# Fitting a nanobody to a fructose PTS IIA component

The surface our nanobody covers is a patch of loops and a short piece of strand, bordered by helices, where a tyrosine and several aliphatic side chains lie alongside arginines. It belongs to the IIA component of a fructose-subfamily phosphotransferase system (PTS) from Bacillota.

Here is the target: MNIQEYISKDCVTFQLQADKKEAALKEMAELLYQAGKVKNLSLYLKAVEERELEYTTGIGGGIAIPHGKSATVPHACIAFGKSETGIAWNSLDEKPVYCVFMLAIPEHEDETHLDMLSTLARKLMHQEVQEALLQANDIDTFYQAIE

And here is the starting nanobody: EVQLLESGGGEVQPGGSLRLSCAASGFPFKLYVMSWYRQAPGKQREWVSTIQVNGSTYYAESVKGRFTISRDNAKNTLYLQMSSLRAEDTAVYYCAALLMLSLRPNYYRPSDYDYWGQGTLVTVKP

Here is the predicted structure of the unmutated complex.
């Protein structure tokens, strides 16, 4: 699985403005909505917020993977946002999140697309990938970091 | 390749103790909620115990106070310490792993788990 195929240039920002988790979820969902990847912002955002309440998506290493399954998502996709200042996410390592990967999952998605979360988590737990993401400030360097 | 390998099963007298281990490889163990399930002959697989990624533990009422689940993230190993064993504890015991990122995780539903071990047999004599 090549996760780059799920991340449009239009769904990447290196200037995530939010300084709190709730605002970051909204800003990331808006990015997907403005790129046409999500057809109803408020319904999709609600799904993401409900999932985040189940358990933190901050996996450590400065990374969070907020996500939601919604009928308003026609195709599986990922947005990336980078925070310069860090965001409290109640992550597993109790450190701020700087790199946010938001996953949008169709409601009727079959099992083959449900593996996206595990694939992304495996890639992002490698320290080399984490360090490359922290250094990435443009789209080409970002794609190289997740290659 | 993902592997979950249970060990420590065997035959024991009522009131005895056993310690089960589940060695994990091929996935980032610390990101997975880990559970023990068991299946007695002729019965459906039933939930026994869960340990969350943060170490919080949960137990089926039938084993509460007798079983202790634990994990060692440095060794990628899940444990179940069983004491005061009874004949009704006789079963094949399975470890199971569920990614902490899973949508709407239900630790009591076997179909939600990503990976399963092959099981280890525990026999408590009548």
């Amino acid at each position: 699985m090549n996760i780059q195929e799920y991340i449009s240039k239009d769904c990447v920002t290196f200037q995530l403005q939010a300084d709190k988790k709730e605002a970051a979820l909204k800003e990331m969902a808006e990015l997907l909505y403005q790129a046409g990847k999500v057809k109803n912002l408020s319904l999709y955002l609600k799904a993401v917020e409900e999932r985040e309440l189940e358990y933190t998506t901050g996996i450590g290493g400065g990374i969070a993977i907020p996500h939601g399954k919604s009928a308003t998502v026609p195709h599986a996709c990922i947005a990336f946002g980078k925070s310069e200042t860090g965001i409290a996410w109640n992550s597993l390592d109790e450190k701020p999140v700087y790199c946010v990967f938001m996953l949008a999952i169709p409601e009727h998605e079959d099992e083959t697309h449900l593996d996206m979360l595990s694939t992304l988590a495996r890639k992002l737990m490698h320290q080399e990938v984490q360090e490359a993401l922290l250094q990435a400030n443009d789209i080409d360097t970002f794609y190289q970091a997740i290659e | 390749e993902v592997q979950l390998l249970e060990s420590g099963g065997g035959e024991v007298q009522p009131g005895g103790s056993l310690r089960l281990s589940c060695a994990a490889s091929g996935f980032p163990f610390k990101l997975y909620v880990m559970s023990w399930y068991r299946q007695a002959p002729g019965k459906q697989r039933e939930w026994v115990s869960t340990i969350q990624v943060n170490g919080s533990t949960y137990y089926a009422e039938s084993v509460k106070g007798r079983f202790t689940i634990s994990r060692d993230n440095a060794k990628n190993t899940l444990y179940l310490q069983m004491s005061s064993l009874r004949a009704e504890d006789t079963a094949v015991y399975y470890c199971a792993a569920l990614l902490m990122l899973s949508l709407r995780p239900n630790y009591y539903r076997p179909s939600d788990y990503d990976y399963w071990g092959q099981g280890t047999l525990v026999t408590v004599k009548p």

Every structure and binding effect we discuss is computed; none is measured. Numbering runs sequentially along each chain, without an antibody scheme.

At the start, the binder's CDR2 loop leans on target Tyr55, while CDR1 reaches target Ile59 and Met125. CDR3 sets Met100 against target Tyr55, Thr56 and Leu92, and Leu101 among target Thr57, Ile59, Ile65, His67 and Leu117. All substitutions are in the binder, and each variant is compared with the parent sequence, meaning the best design so far.

## 1. Positions 53, 54 and 102

We begin with Val53→Ala, Asn54→Gly and Ser102→Gly, which are predicted to be severely damaging. In the parent, Val53 and Asn54 both rest against target Tyr55. Trimming them plausibly removes that support, although the variant yields no reliable binding geometry to inspect.

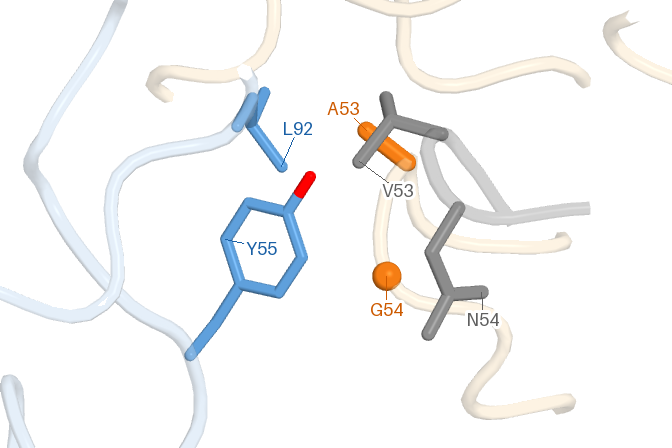
Val53→Ala and Asn54→Gly beside target Tyr55 and Leu92, with old side chains gray, new ones orange and target residues blue. Throughout, dashed lines are the polar contacts of just the one model drawn; some don't hold up in repeat predictions, and the text doesn't count them.

## 2. Positions 54 and 106

Asn54→Leu with Asn106→Tyr is predicted to weaken binding greatly. Asn54 lies against target Tyr55, whereas Asn106, in CDR3, has no lasting target contact. The variant cannot be placed with confidence, so the cause stays open.

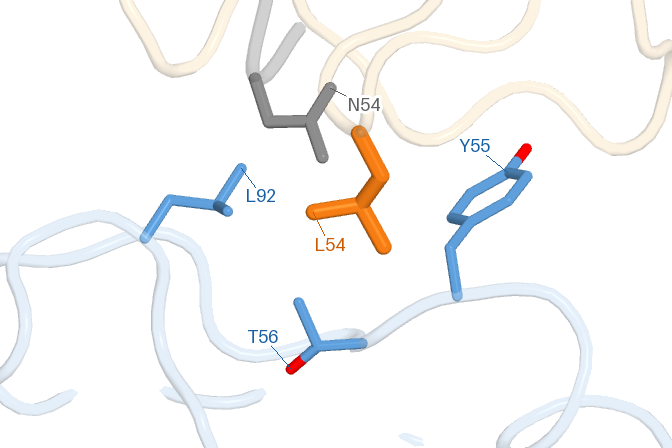
Asn54→Leu near target Tyr55, Thr56 and Leu92.

## 3. Positions 54 and 100

Pairing Asn54→Leu with Met100→Phe is predicted to destabilize the complex severely. Both original residues touch target Tyr55, so the replacements might crowd it, but we have no dependable structure to check.

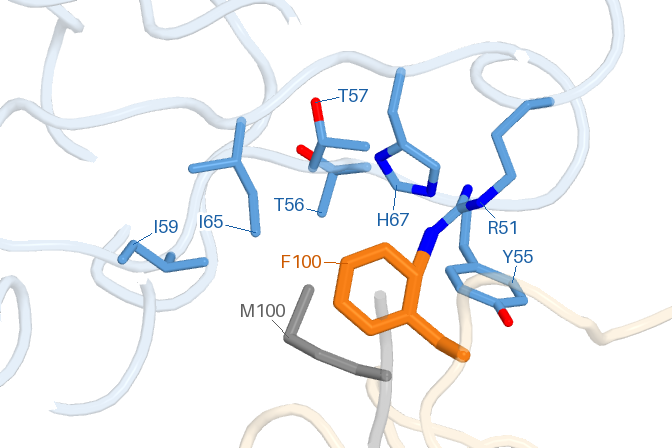
Met100→Phe among target Arg51, Tyr55, Thr56 and Ile59.

## 4. Positions 52, 53, 100 and 102

Together, Gln52→Lys, Val53→Pro, Met100→Phe and Ser102→Arg are predicted to strengthen binding. Lys52 and Pro53 keep their predecessors' contacts. Phe100 retains methionine's partners and adds target Thr57 and Ile59, suggesting that its broad ring covers this loop more fully. Arg102 reaches target Leu114.

Nearby, Asn54 gains a hydrogen bond to target Tyr55, and Leu101 and Leu103 gain backbone hydrogen bonds to target Arg51, as Leu103 leaves target His67 and Lys69. We cannot credit any one substitution, and all four enter the parent sequence.

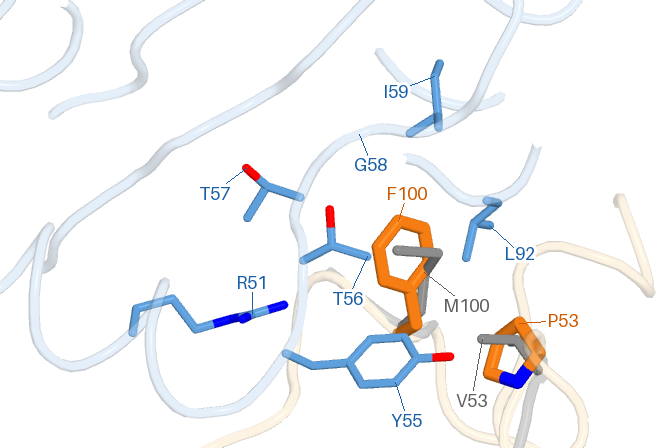
Met100→Phe and Val53→Pro with target Tyr55, Thr57, Ile59 and Leu92.

## 5. Positions 31, 101 and 103

Next come Leu31→Ile, Leu101→Tyr and Leu103→Phe, predicted to be highly damaging. Recall that Leu101 sits in a largely nonpolar pocket including target Ile59, Ile65 and Leu117. Tyrosine may be too large or polar there, though no credible complex emerges to confirm this.

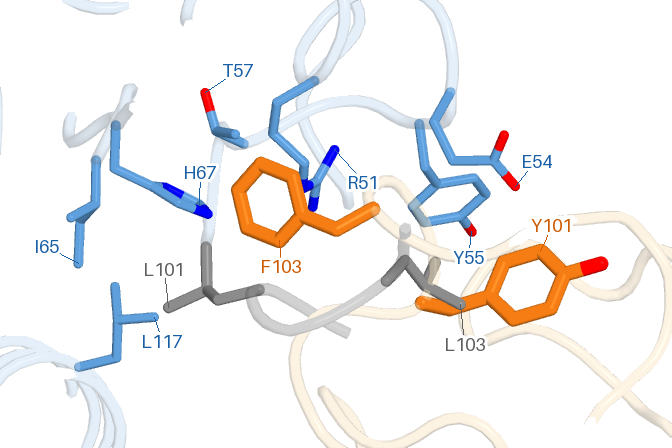
Leu101→Tyr and Leu103→Phe laid onto the parent's pose, near target Arg51, Tyr55, Ile65 and His67.

## 6. Positions 53, 100, 108 and 114

Pro53→Thr, Phe100→His, Tyr108→Arg and Asp114→Ile are predicted to weaken binding sharply. Pro53 and Phe100 share target Tyr55 and Leu92, while the other two positions hardly engage. The variant's placement is uncertain, but more polar side chains may suit that shared hydrophobic patch poorly.

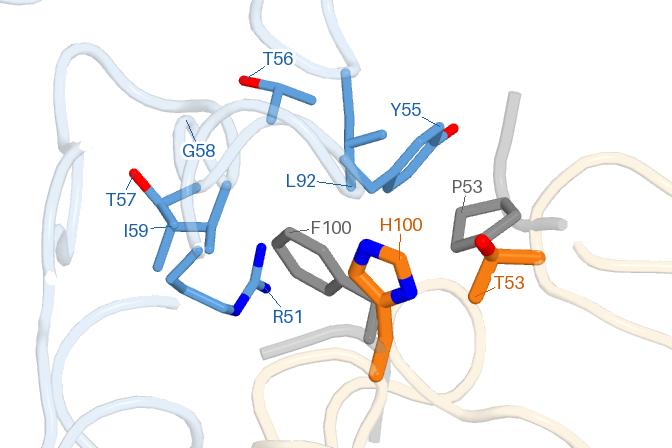
Phe100→His and Pro53→Thr beside target Tyr55, Ile59 and Leu92.

## 7. Positions 27, 31 and 104

The combination of Phe27→Gln, Leu31→Gly and Arg104→His is predicted to destabilize the complex greatly. Glycine cannot reproduce Leu31's packing against target Ile59 and Met125. The binder shifts, and CDR2 loses contacts with target Tyr55 and Leu92. New interactions, including a salt bridge from binder Lys30 to target Glu94, apparently do not compensate.

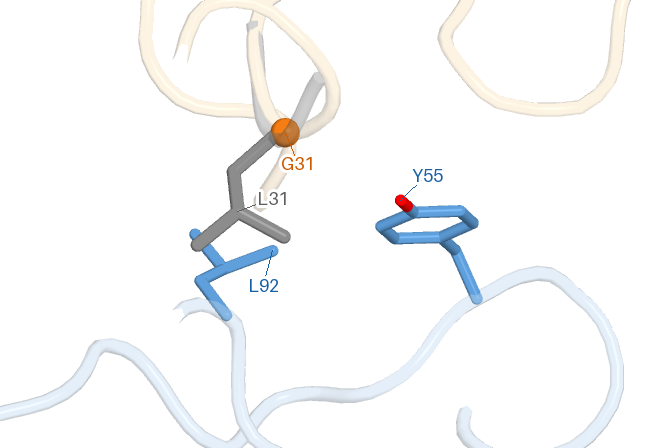
Leu31→Gly near target Tyr55 and Leu92, with the old binder laid onto the new pose.

## 8. Positions 54, 103, 114 and 115

Now take Asn54→Ile, Leu103→Ile, Asp114→Ser and Tyr115→Gly, a set predicted to be damaging. Again the binder moves. Position 54 loses its hydrogen bonds to target Tyr55, and position 103 trades target Arg51 and Tyr55 for target Lys69 and Leu114. A looser hold around the tyrosine is a plausible cost.

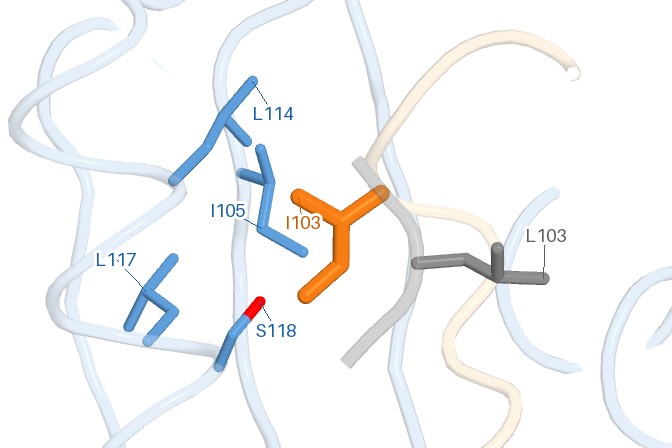
Leu103→Ile near target Leu114 and Leu117, with the old binder laid onto the new pose.

## 9. Positions 26 and 99

Gly26→Glu plus Leu99→Ile is predicted to weaken binding. Position 26 keeps its backbone hydrogen bond to target Arg122. Leu99 rests against target Leu117, but isoleucine, branching closer to the backbone, only grazes that helix. Hydrogen bonds from Asn54 to target Tyr55 and from Leu103 to target Arg51 also disappear.

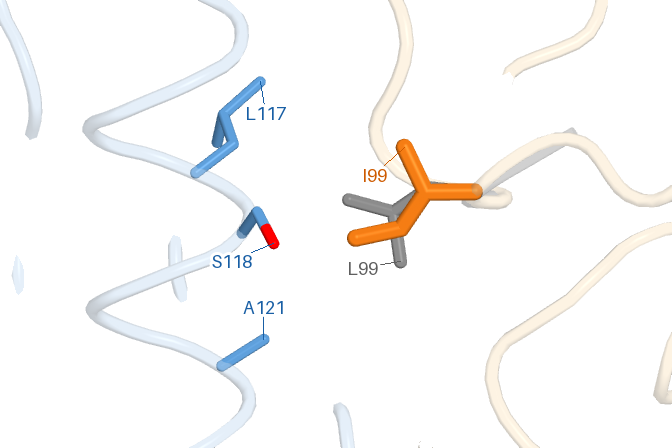
Leu99→Ile facing target Leu117, Ser118 and Ala121.

## 10. Positions 26 and 31

In CDR1, Gly26→Phe and Leu31→Phe are predicted to be tolerated, with little net change. Phe31 keeps target Ile59 and Met125 and adds target Leu92. Perhaps offsetting this, position 26 loses its bond to target Arg122, and CDR3 loses some packing against target Leu114 and Leu117. The parent sequence stays.

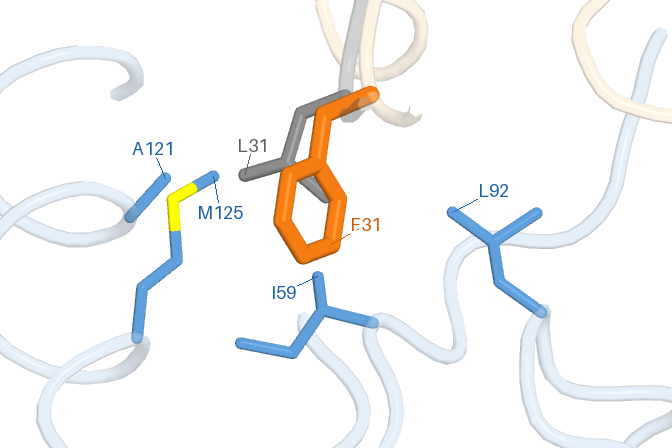
Leu31→Phe among target Ile59, Leu92, Ala121 and Met125.

## 11. Positions 52, 100 and 104

Lys52→Val, Phe100→Ser and Arg104→Trp are predicted to destabilize the complex. Little serine preserves the backbone hydrogen bond to target Arg51, but of the ring's packing partners it keeps only target Tyr55. Val52 and Asn54 both loosen from that tyrosine. Trp104 finds target Arg51, His67 and His113, seemingly without repaying those losses.

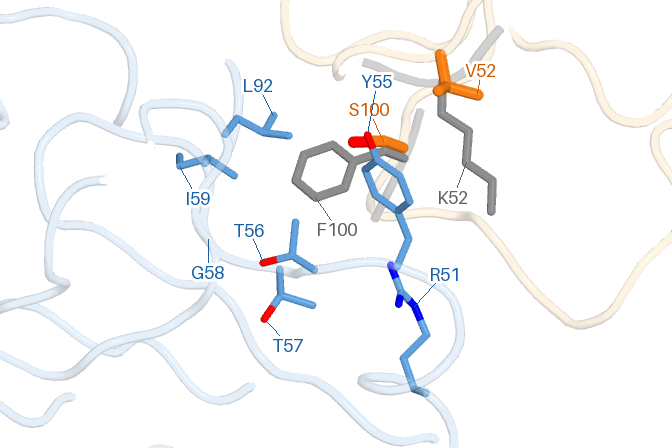
Phe100→Ser and Lys52→Val with target Arg51, Tyr55, Ile59 and Leu92.

## 12. Positions 100 and 102

Phe100→Leu with Arg102→Met is predicted to be severely damaging. The parent uses these positions to cover the target's Tyr55 loop and Leu114, and the variant finds no convincing placement. Both replacements could still make nonpolar contacts, so the old contacts do not explain so large a loss.

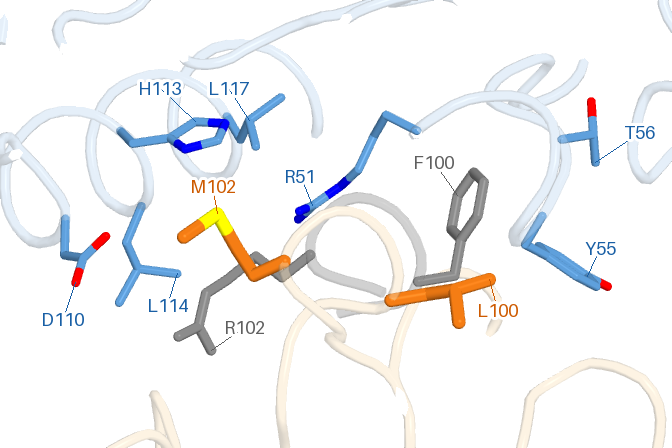
Phe100→Leu and Arg102→Met near target Arg51, Tyr55 and Leu114.

## 13. Positions 30, 54 and 101

With Lys30→Arg, Asn54→Gly and Leu101→Phe, binding is predicted to weaken drastically. Lys30 originally touches target Met125, and Asn54 hydrogen-bonds to target Tyr55. Losing the asparagine side chain or overfilling Leu101's pocket could each matter, but the modelled arrangement is too uncertain to say.

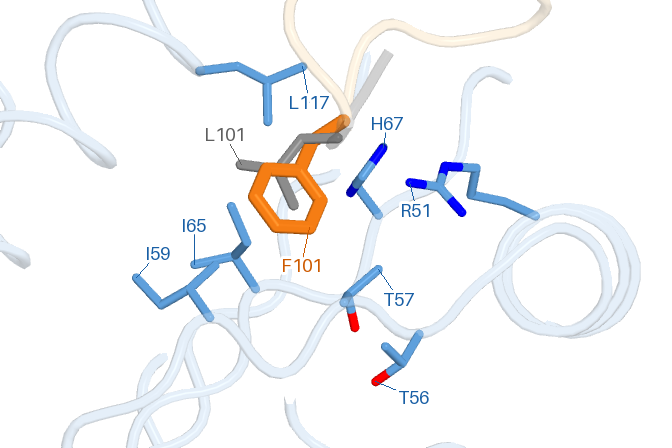
Leu101→Phe among target Thr57, Ile59, Ile65, His67 and Leu117.

## 14. Positions 100 and 108

Phe100→Ile and Tyr108→Pro are predicted to leave binding about the same. Ile100 gives up target Thr56, Thr57 and Ile59 but holds target Tyr55 and Leu92, and Tyr108 has only a glancing contact with target Glu54 to lose. Asn54 also drops a hydrogen bond to target Tyr55. So a ring at position 100 seems dispensable here, although we keep the parent sequence.

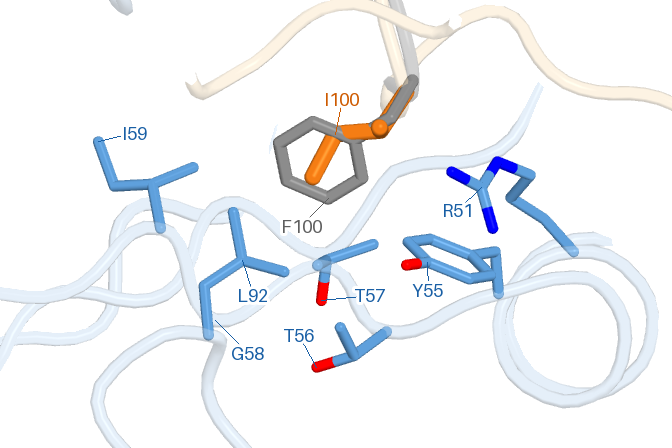
Phe100→Ile beside target Tyr55, Thr56, Ile59 and Leu92.

## 15. Positions 53, 100, 101 and 102

Pro53→Val, Phe100→Ser, Leu101→Phe and Arg102→Ser are predicted to destabilize the complex severely. Two of these restore starting residues. The others shrink the side chain covering the target's Tyr55 loop and enlarge the one beside target Ile65. That may spoil the central fit, though we have no trustworthy geometry.

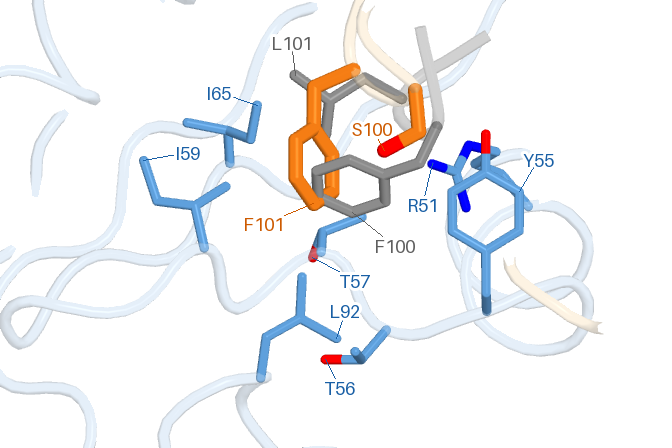
Leu101→Phe and Phe100→Ser with target Tyr55, Ile59, Ile65 and Leu92.

## 16. Positions 54 and 105

Asn54→Leu with Pro105→Gly is predicted to be advantageous. Leu54 gives up asparagine's side-chain hydrogen bond to target Tyr55, keeps the backbone bond and packing, and reaches target Leu92. Gly105 forms a backbone hydrogen bond to target Glu54, perhaps because removing proline frees the loop. Both enter the parent sequence.

Notice that Leu54 also appears in variants 2 and 3. Its effect may depend on its neighbours, or the accompanying substitutions may decide these outcomes.

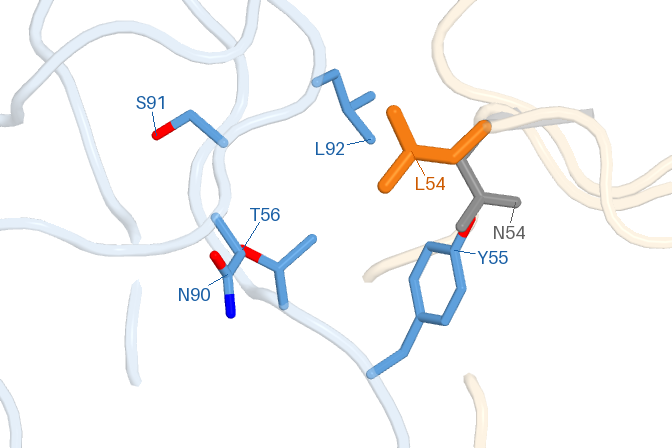
Asn54→Leu near target Tyr55, Asn90, Ser91 and Leu92.

## 17. Positions 28, 58 and 106

Pro28→Ile, Tyr58→Asp and Asn106→Tyr are predicted to stabilize the complex. Ile28 keeps contact with target Arg122 and adds target Met125, a natural partner for an aliphatic side chain, although Gly26 and Tyr115 lose hydrogen bonds to that arginine. Positions 58 and 106 make no lasting target contact before or after, so any contribution from them is unexplained. All three are carried forward.

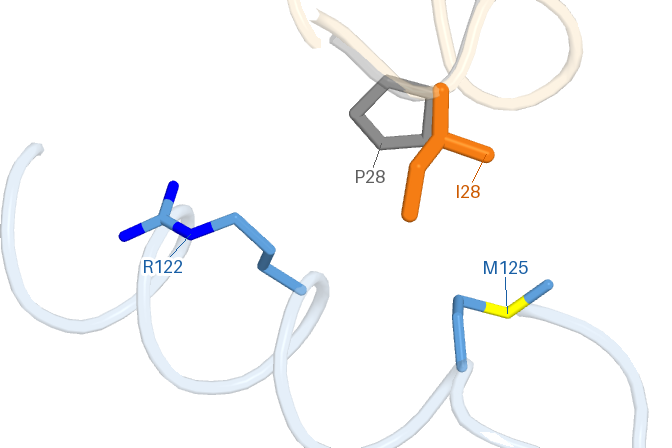
Pro28→Ile beside target Arg122 and Met125.

## 18. Positions 31, 54, 100 and 103

Leu31→His, Leu54→Asp, Phe100→Tyr and Leu103→Asn are predicted to be highly damaging. Each adds polarity where the parent makes nonpolar contact, chiefly with target Met125, Leu92 or Tyr55. Burying polar groups without partners is a likely cost, though the variant has no reliable bound structure.

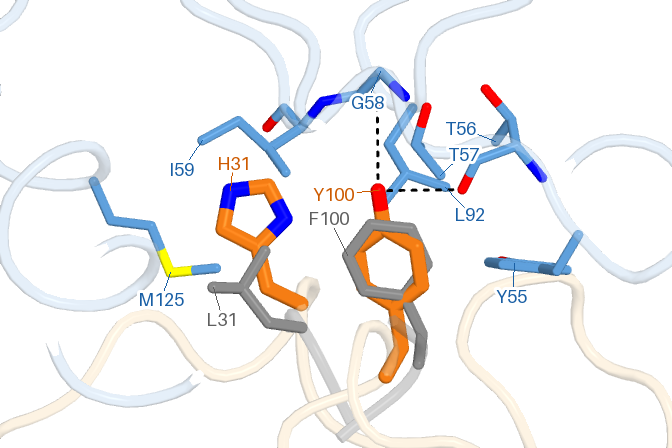
Phe100→Tyr and Leu31→His with target Tyr55, Ile59, Leu92 and Met125.

## What this target wants

Our best design is variant 17, which also carries the substitutions of variants 4 and 16. Its interface is modelled with confidence, and it is predicted to bind far better than the start.

Here is its sequence: EVQLLESGGGEVQPGGSLRLSCAASGFIFKLYVMSWYRQAPGKQREWVSTIKPLGSTDYAESVKGRFTISRDNAKNTLYLQMSSLRAEDTAVYYCAALLFLRLRGYYYRPSDYDYWGQGTLVTVKP

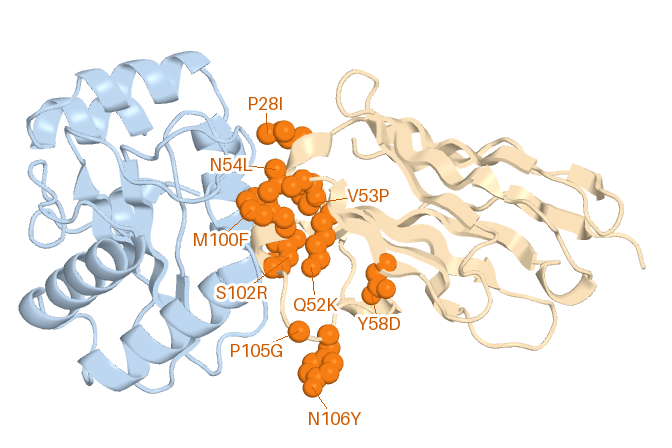
The final complex, with the target pale blue, the binder pale orange and side chains that differ from the start as orange spheres.

The predictions favor a hydrophobic CDR3 core: Phe100 across the target's Tyr55 loop, Leu101 in the pocket beside target Ile65, and Leu99 against target Leu117 and Ser118. Backbone hydrogen bonds to target Arg51 and His67 secure this stretch, with Leu103 joining in at the arginine. Isoleucine appears tolerated at position 100, but the leucine variant warns us that hydrophobicity guarantees nothing.

On the flanks, they favor Lys52, Pro53 and Leu54 around target Tyr55 and Leu92, and nonpolar side chains at positions 28 and 31 against target Met125. They disfavor variants with aromatic residues at 101, polar residues at 100, or glycine at 31 or 54. Because every variant changes several residues, these are preferences for combinations, and each substitution needs rechecking when its neighbours change.